# Edits to a minibinder against a putative glutathione S-transferase-related protein

The target was a putative glutathione S-transferase-related transmembrane protein from Pelagibacterium.

Target sequence: MNDTVIDLPDDKPIITFTRTFKAPRALVWKAYTEREHVARWWGPRSIGPVEILEHDFRPGGSWRYVQDVRDAGQVTFFGRFIEIDAPESYVNTFGFEGPFGSTEGNEGRETQRFEDLGEITRYTGTSHFDDFASRDAVAASGMESGAREQIEQFANYVAEMEKGD

Starting binder sequence: GYKLSRLTLMENGVRVRLYDDDDKEVVDFVLKKDELTDPEKMVEKVKKEVKDQNPDAIFFLLLALAAIAKQFR

Predicted structure:
Amino acid sequence: MNDTVIDLPDDKPIITFTRTFKAPRALVWKAYTEREHVARWWGPRSIGPVEILEHDFRPGGSWRYVQDVRDAGQVTFFGRFIEIDAPESYVNTFGFEGPFGSTEGNEGRETQRFEDLGEITRYTGTSHFDDFASRDAVAASGMESGAREQIEQFANYVAEMEKGD
Amino acid sequence: GYKLSRLTLMENGVRVRLYDDDDKEVVDFVLKKDELTDPEKMVEKVKKEVKDQNPDAIFFLLLALAAIAKQFR
Repeated sequence: MNDTVIDLPDDKPIITFTRTFKAPRALVWKAYTEREHVARWWGPRSIGPVEILEHDFRPGGSWRYVQDVRDAGQVTFFGRFIEIDAPESYVNTFGFEGPFGSTEGNEGRETQRFEDLGEITRYTGTSHFDDFASRDAVAASGMESGAREQIEQFANYVAEMEKGD
Repeated sequence: GYKLSRLTLMENGVRVRLYDDDDKEVVDFVLKKDELTDPEKMVEKVKKEVKDQNPDAIFFLLLALAAIAKQFR
């Protein structure tokens, strides 16, 4: 059974999301990093529709996506791409602003990694925190279900793309 | 339900105010430093004070509070 593993290690203030995809790394990387593909899977659809406003995938480039959150208004997610080592990994920042709060000035940092296992790719997403309390507060907020939904949406999209290859 | 929140940073906590569609303040409470720095206490307090609200709105409020809580450590 292929499932998303979410881990909060005892010795590092991180949250990791690990999943394998039955597709070559080049295909997975393309689906994860190119604007037209990101628009098809990003953001838990149970929350609401998403629009890609900006996706400048280069070191120093910015990204900005808006989600219409049912009965809670629009939330803008934003960040910058810091480092890109295509097709292996990249580092980005992550924040949001909306009617119920903002992370502006306290944006997080994420590492996205894609391991080449032949016809299989192992993805590891890492959310980095300054301390364990910050990590535990984010975990306690209920982020897990949304993260799982998004990764499952991505897995389905990759499977669809591979059929078209 | 609620339409907007205001989070006001205080010396020893954060004031959380929620407003309805008519800009009427309908929720007003303070998260003390010990509540902000204890994730379980923070979540429990927010859920207790912000009853009958869209769970997605509560989730984003909690994420914003988690980001602010860093300033008290």

All structures and binding outcomes below were estimated computationally, and none was measured.

## Leu61→Val and Ala66→Leu

The Leu61→Val, Ala66→Leu variant showed much weaker predicted binding than the incumbent (the best design so far, here the starting binder). In the binder's third helix, Leu61 had grazed target Phe100, and Ala66 had grazed target Ala137 and Val138. The variant could not be placed reliably, so neither edit could be singled out. Both were dropped.

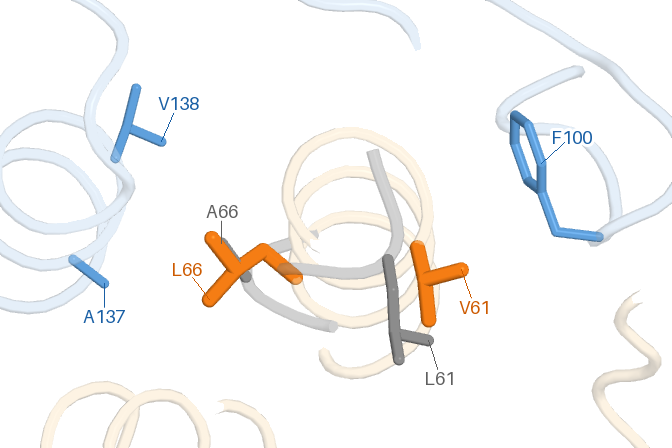
Leu61→Val and Ala66→Leu near target Phe100, Ala137 and Val138, with old side chains in gray, new ones in orange and target residues in blue. Throughout, dashed lines are the polar contacts of just the one model drawn; the description keeps to bonds found in a majority of the models.

## Pro39→Ala and Leu61→Phe

Against the target, the Pro39→Ala, Leu61→Phe form was predicted to perform worse than the incumbent. Ala39, in the second helix, kept proline's contacts with target Asp136 and Ala137. Phe61 packed against target Phe100, but binder Leu18 lost that residue, so the new ring may have displaced an existing contact. Neither edit was kept.

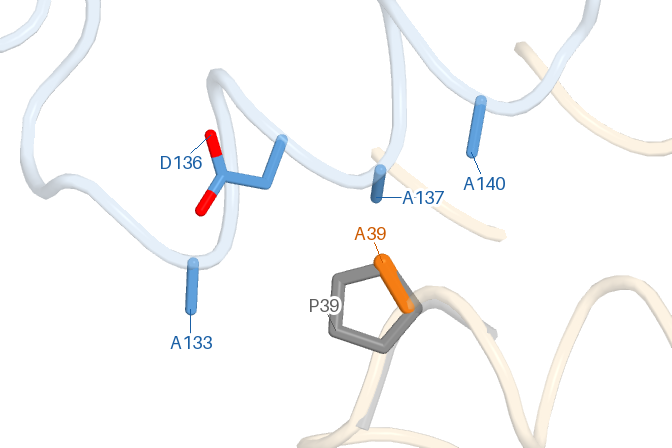
Pro39→Ala beside target Ala133, Asp136, Ala137 and Ala140.

## Ser5→Ala and Ala57→Val

Together, Ser5→Ala and Ala57→Val probably tightened binding, according to the prediction. In the first strand, Ala5 gave up serine's hydrogen bond to the target Phe100 backbone but still packed on that residue and kept its backbone hydrogen bond with target Pro99. In the third helix, Val57 reached target Ala72 as well as Phe100. Added nonpolar packing may have outweighed the lost bond, and both edits were carried forward.

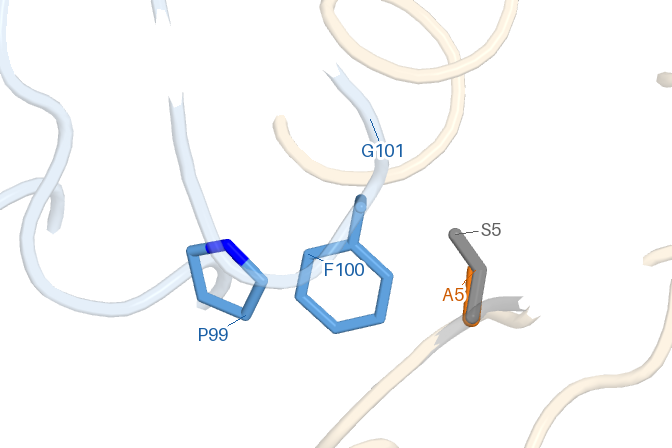
Ser5→Ala beside target Pro99, Phe100 and Gly101.

## Leu4→Tyr

With Leu4→Tyr, predicted binding improved. This first-strand position packed against target Pro99 both before and after. Aromatic rings often stack well on proline, which could explain a gain without a new partner. The variant became the incumbent.

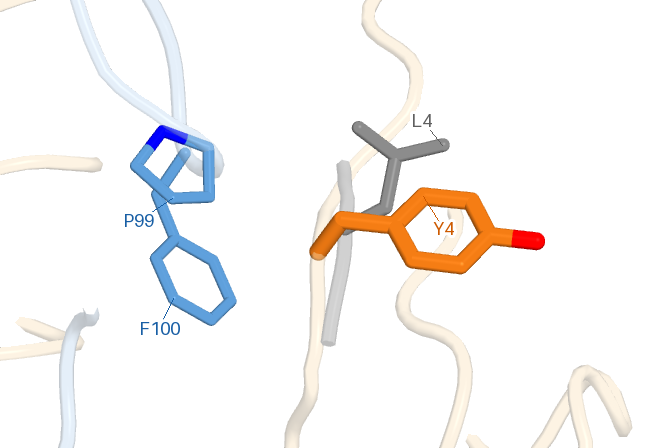
Leu4→Tyr beside target Pro99 and Phe100.

## Asp56→Tyr

For Asp56→Tyr, the computed call was greatly weakened binding. Asp56, in the third helix, had packed on target Ile47 and Val69 and formed a salt bridge with target Arg70. Tyrosine kept the packing and both touched and hydrogen-bonded to Arg70, but carried no charge. The lost charge or added bulk may have been costly in this setting, and Asp56 was retained.

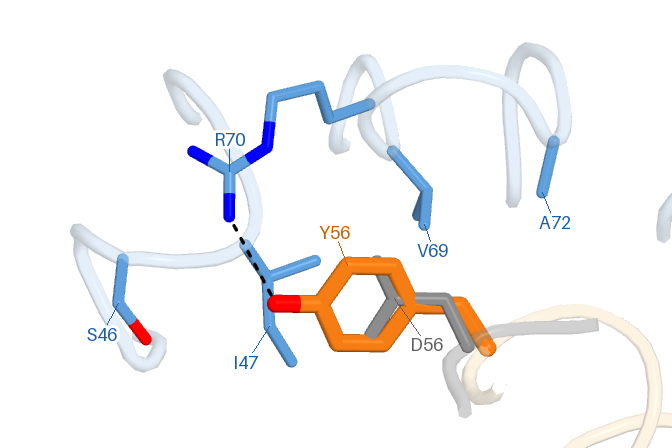
Asp56→Tyr among target Ser46, Ile47, Val69, Arg70 and Ala72.

## Phe60→Glu

Carrying Phe60→Glu, the modelled complex appeared far less stable than the incumbent's. Phe60 had projected from the third helix onto target Val69, Val75, Phe77 and Phe96, a hydrophobic patch on the target's strands. The variant had no dependable binding arrangement, consistent with the cost of burying a charge there, and was discarded.

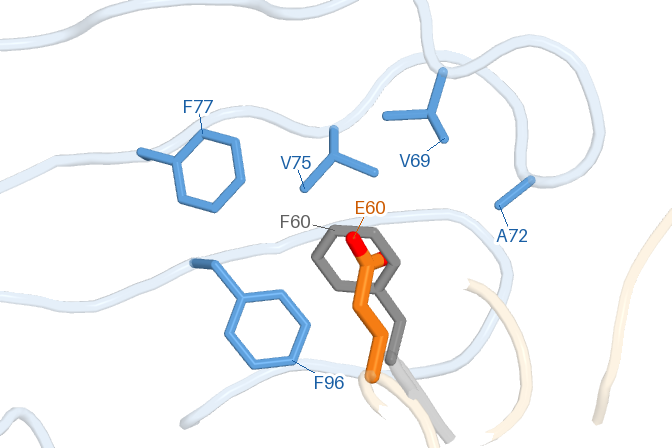
Phe60→Glu laid onto the earlier design's pose, with target Val69, Ala72, Val75, Phe77 and Phe96.

## Leu36→Ile, Asn54→Tyr and Asp56→Tyr

The Leu36→Ile, Asn54→Tyr, Asp56→Tyr variant showed essentially unchanged predicted binding. Position 36, in the first helix, stayed off the interface. Loop residue Asn54 had hydrogen-bonded to target Asp71, whereas Tyr54 only brushed target Arg70 and Asp71. Tyr56 packed on target Ile47, Val69 and Arg70, again without the salt bridge. The companion edits apparently offset its penalty, though the contacts did not show how. The incumbent stood.

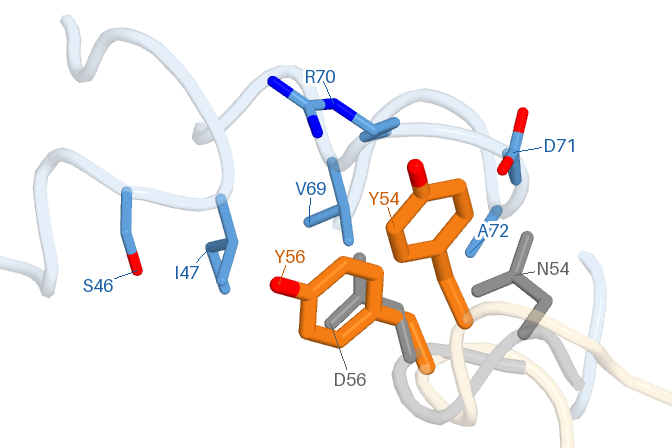
Asn54→Tyr and Asp56→Tyr with target Ser46, Ile47, Val69, Arg70, Asp71 and Ala72.

## Leu7→Phe, Asp23→Ser and Asp56→Tyr

Against the target, the Leu7→Phe, Asp23→Ser, Asp56→Tyr form performed far worse than the incumbent in the prediction. First-strand Leu7 had lightly touched target Phe100 and Gly101, while loop residue Asp23 had no lasting contact. The variant's placement was too uncertain to interpret. Tyr56, harmful on its own, was the likeliest cause, and no edit was kept.

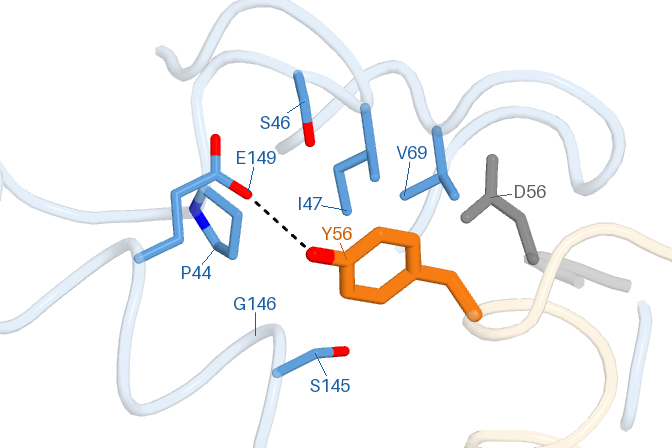
Asp56→Tyr with target Pro44, Ser46, Ile47, Val69, Ser145, Gly146 and Glu149.

## Tyr4→Phe, Pro39→Trp and Ala67→Gln

Tyr4→Phe, Pro39→Trp and Ala67→Gln were predicted to leave the binder less tightly bound. Phe4 still lay against target Pro99. Trp39 extended its packing to target Ala133 and Ala140 and hydrogen-bonded to target Asp136. Third-helix Gln67 traded target Thr103 for packing on Asn106 and a hydrogen bond to its backbone, while binder Ala66 lost target Ala137. The broader contacts did not explain the decline, and the variant was dropped.

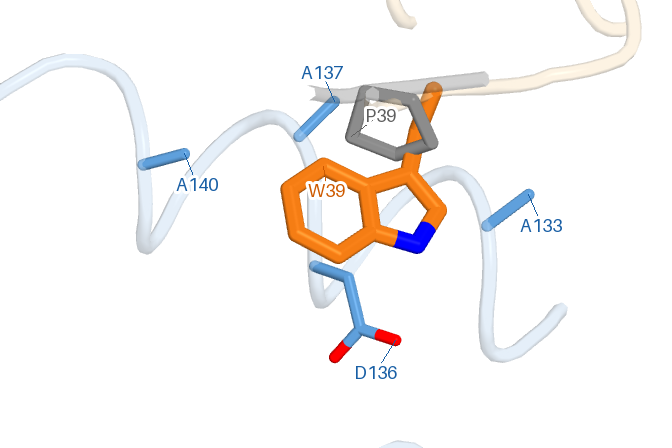
Pro39→Trp beside target Ala133, Asp136, Ala137 and Ala140.

## Arg6→Lys

With Arg6→Lys, predicted binding was practically unaffected. Neither side chain at this first-strand position engaged the target consistently, and the positive charge was conserved. The incumbent kept Arg6.

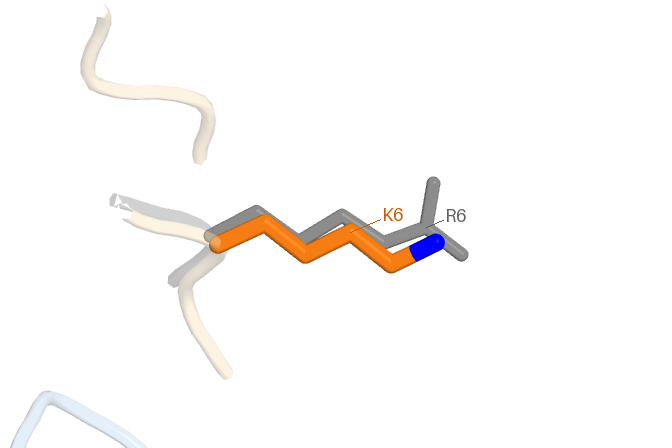
Arg6→Lys, with no target residue close enough to be drawn.

## Lys3→Met, Glu11→Pro and Asp56→Tyr

The computed verdict on Lys3→Met, Glu11→Pro and Asp56→Tyr was a large loss of binding. Loop position 11 stayed clear of the target. First-strand Lys3 had skimmed target Pro99 and Phe100, but Met3 made a backbone hydrogen bond with target Ala72, and binder Tyr2 moved from target Phe100 to Gly73. Tyr56 lost the salt bridge and hydrogen-bonded to the target Ser46 backbone. These changes suggested that the strand had shifted, although Tyr56 alone could have accounted for the loss. The edits were discarded.

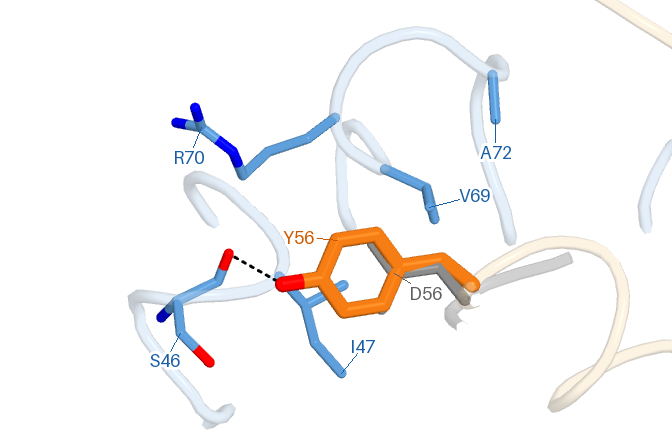
Asp56→Tyr shown with target Ser46, Ile47, Val69, Arg70 and Ala72.

## Ala5→Leu, Phe59→Asp and Ala64→Asp

Carrying Ala5→Leu, Phe59→Asp and Ala64→Asp, the predicted complex appeared much less stable, and no reliable arrangement emerged. Ala5 had sat against target Pro99 and Phe100. In the third helix, Phe59 had covered target Ser141, Gly142 and Met143, and Ala64 had rested on target Gly101. Crowding at position 5 or burial of either aspartate could have been responsible. None was carried forward.

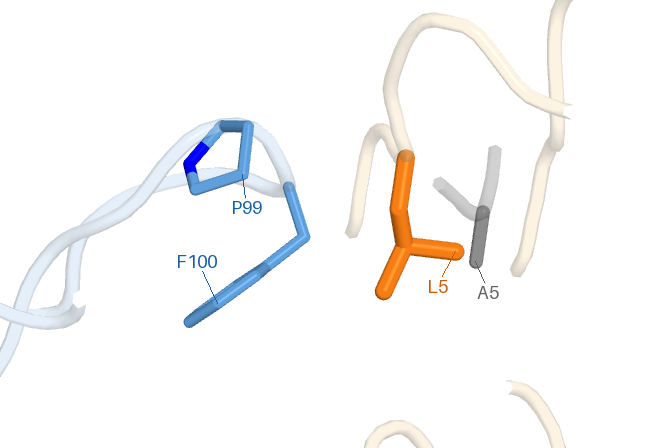
Ala5→Leu beside target Pro99 and Phe100.

## Phe60→Gly

The Phe60→Gly variant showed sharply reduced predicted binding and could not be positioned with confidence. Glycine removed the ring that had covered target Val69, Val75, Phe77 and Phe96, and may also have loosened the helix. Since no charge was introduced, the result suggested that the patch needed filling. Phe60 stayed.

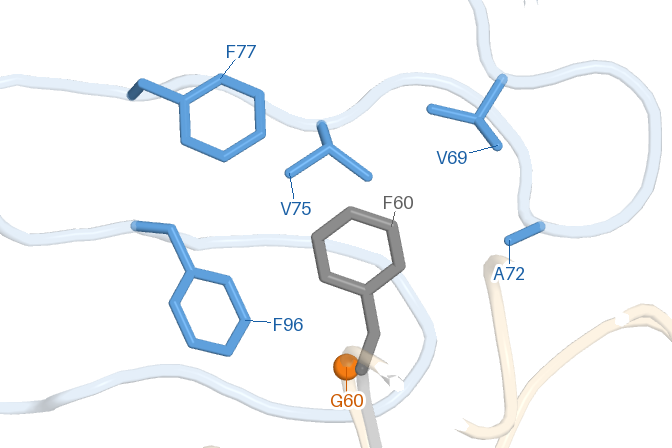
Phe60→Gly laid onto the earlier design's pose, with target Val69, Ala72, Val75, Phe77 and Phe96.

## Val43→Glu, Phe59→Val and Leu62→Phe

Against the target, the Val43→Glu, Phe59→Val, Leu62→Phe form was computed to perform worse than the incumbent. In the second helix, Glu43 kept only a marginal contact with target Ala140, on which valine had packed. Val59 held target Gly142 and Met143 but lost Ser141, while third-helix Phe62 spread from target Ser141 onto Ala137 and Ala140. The larger ring apparently did not compensate, and the variant was dropped.

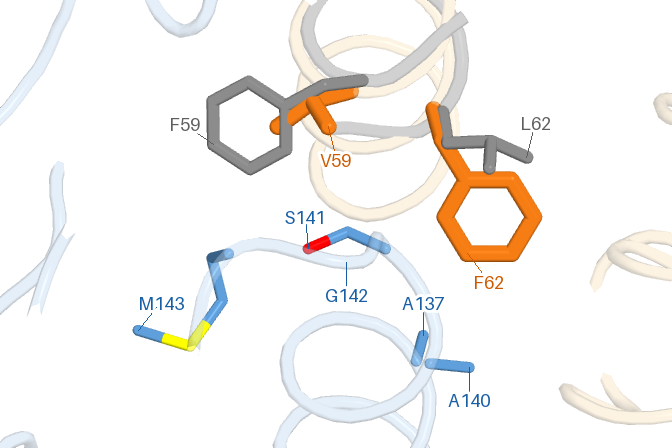
Phe59→Val and Leu62→Phe with target Ala137, Ala140, Ser141, Gly142 and Met143.

## Leu7→Phe, Gln53→Glu and Asn54→Tyr

Leu7→Phe, Gln53→Glu and Asn54→Tyr probably left the binder more tightly bound, as modelled. Phe7 packed on target Phe100 and Gly101, which leucine had only grazed, and binder Leu61 also settled against Phe100. In the loop, Glu53 came into slight contact with target Asp71, and Tyr54 packed on Asp71 without asparagine's hydrogen bond. Binder Ala67 lost target Thr103. Fuller enclosure of Phe100 was a plausible cause, though no edit was isolated. All three entered the incumbent.

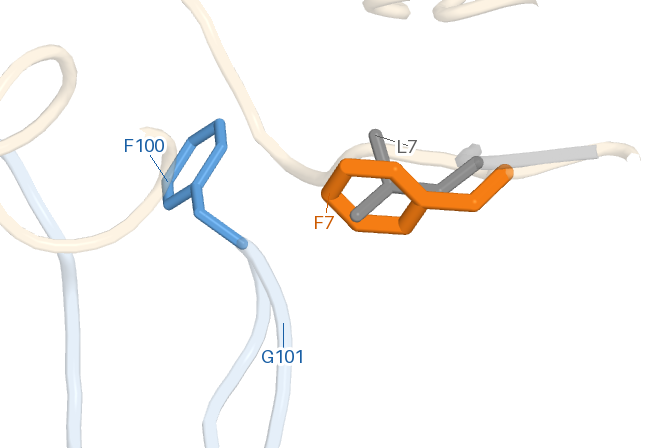
Leu7→Phe beside target Phe100 and Gly101.

## Val57→Ile and Ala66→Trp

With Val57→Ile and Ala66→Trp, predicted binding suffered. Ile57 added target Asp71 to its contacts with Ala72 and Phe100, while Trp66 reached only target Ala137, as alanine had. Along the same helix and just beyond it, binder Asp56, Lys70 and Arg73 lost packing on target Ile47, Asp130 and Ala133, respectively. The added bulk may have nudged the helix out of place, and neither edit was kept.

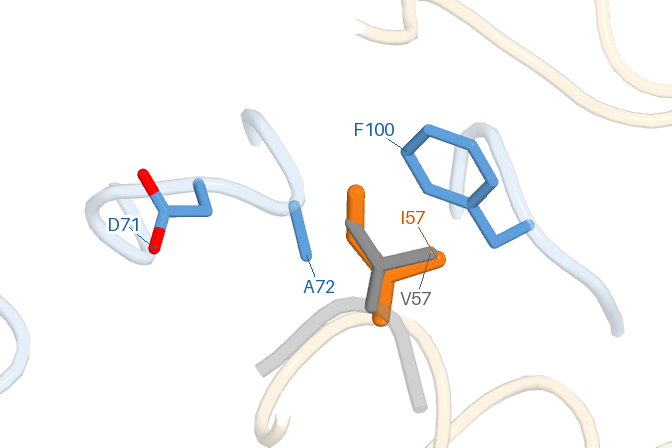
Val57→Ile beside target Asp71, Ala72 and Phe100.

## Phe60→His

For Phe60→His, the computed call was weaker binding. Histidine kept target Val69, Val75 and Phe96 but lost Ala72 and Phe77, and binder Asp56 lost target Ile47. The smaller, more polar ring appeared to be only a partial substitute on this hydrophobic patch. Phe60 was retained.

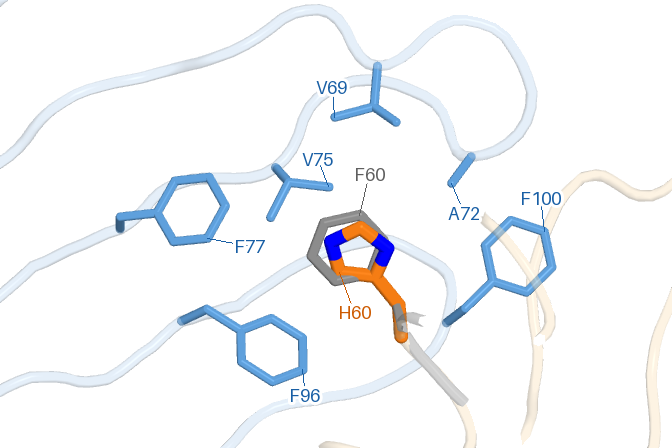
Phe60→His among target Val69, Ala72, Val75, Phe77, Phe96 and Phe100.

## Tyr54→Leu and Ala66→Arg

Carrying Tyr54→Leu and Ala66→Arg, the modelled complex appeared far less stable. Leu54 still packed on target Asp71, and Arg66 spread from target Ala137 onto Ser134 and Val138. As in the Trp66 variant, binder Lys70 and Arg73 lost packing on target Asp130 and Ala133. This hinted at limited room at position 66, although the second edit left the cause uncertain. The incumbent stood.

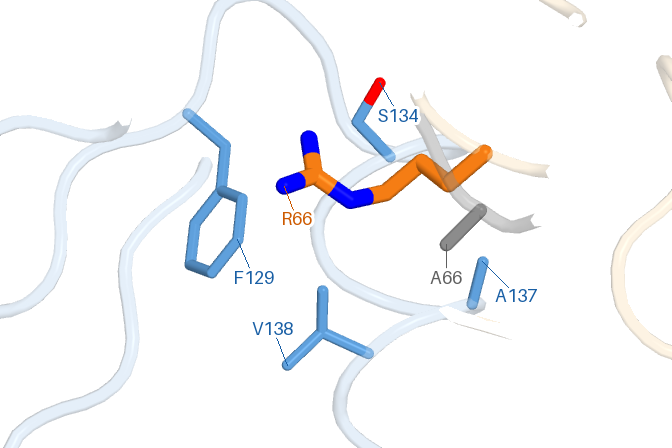
Ala66→Arg with target Phe129, Ser134, Ala137 and Val138.

## Lys3→Met and Tyr4→Phe

The Lys3→Met, Tyr4→Phe variant showed much weaker predicted binding. Met3 packed on target Phe100, which lysine had only brushed, and Phe4 stayed on target Pro99. However, binder Tyr2 lost Phe100, and binder Phe7 and Ala64 lost target Gly101. The fit around this target loop seemed to have been disturbed, and both edits were dropped.

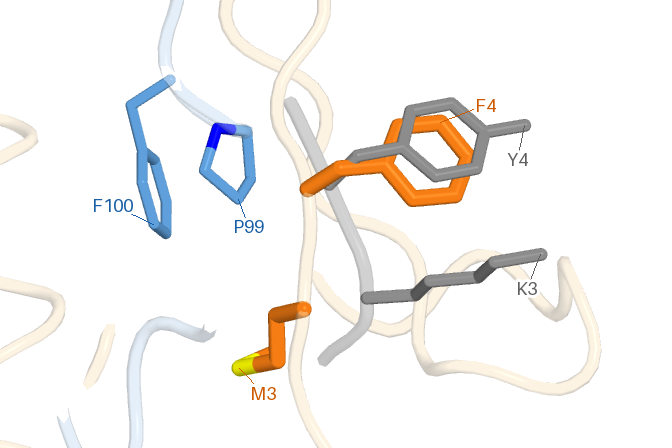
Lys3→Met and Tyr4→Phe beside target Pro99 and Phe100.

## Final design

The best design carried Leu4→Tyr, Ser5→Ala, Leu7→Phe, Gln53→Glu, Asn54→Tyr and Ala57→Val. It was predicted to bind far better than the starting binder, and its interface was modelled with confidence.

Final binder sequence: GYKYARFTLMENGVRVRLYDDDDKEVVDFVLKKDELTDPEKMVEKVKKEVKDEYPDVIFFLLLALAAIAKQFR

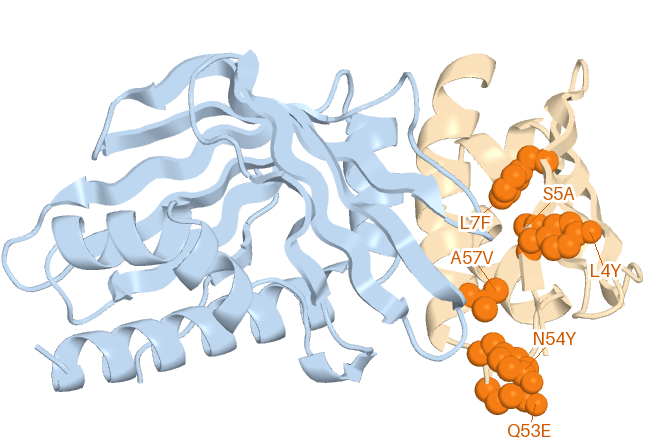
The whole final complex, with the target in pale blue, the binder in pale orange and side chains that differ from the start as orange spheres.

## What the predictions favored

The predictions favored a large, nonpolar aromatic at binder position 60, filling the patch formed by target Val69, Ala72, Val75, Phe77 and Phe96. Glutamate, glycine and histidine each did worse than phenylalanine.

They also favored close packing around the target loop from Pro99 to Gly101. Binder Tyr4 lay on Pro99, Ala5 hydrogen-bonded to its backbone, and Tyr2, Ala5, Phe7, Leu18, Val57 and Leu61 surrounded Phe100. Of the retained edits, only Leu4→Tyr was tested alone.

Along the target's helical face, the favored design kept nonpolar Pro39, Val43, Phe59, Leu62 and Leu63, with Lys70 and Arg73 forming salt bridges to target Asp130 and Asp131. Aspartate generally fared better than tyrosine at position 56, but its salt bridge to target Arg70 was absent from the final model, where it lay near the like-charged target Asp71.

On weaker evidence from combined edits, the predictions disfavored enlarging binder Ala5, Ala64 or Ala66, placing acids at positions 43, 59 or 64, and putting methionine at position 3. New contacts were often of no benefit when established ones were lost elsewhere.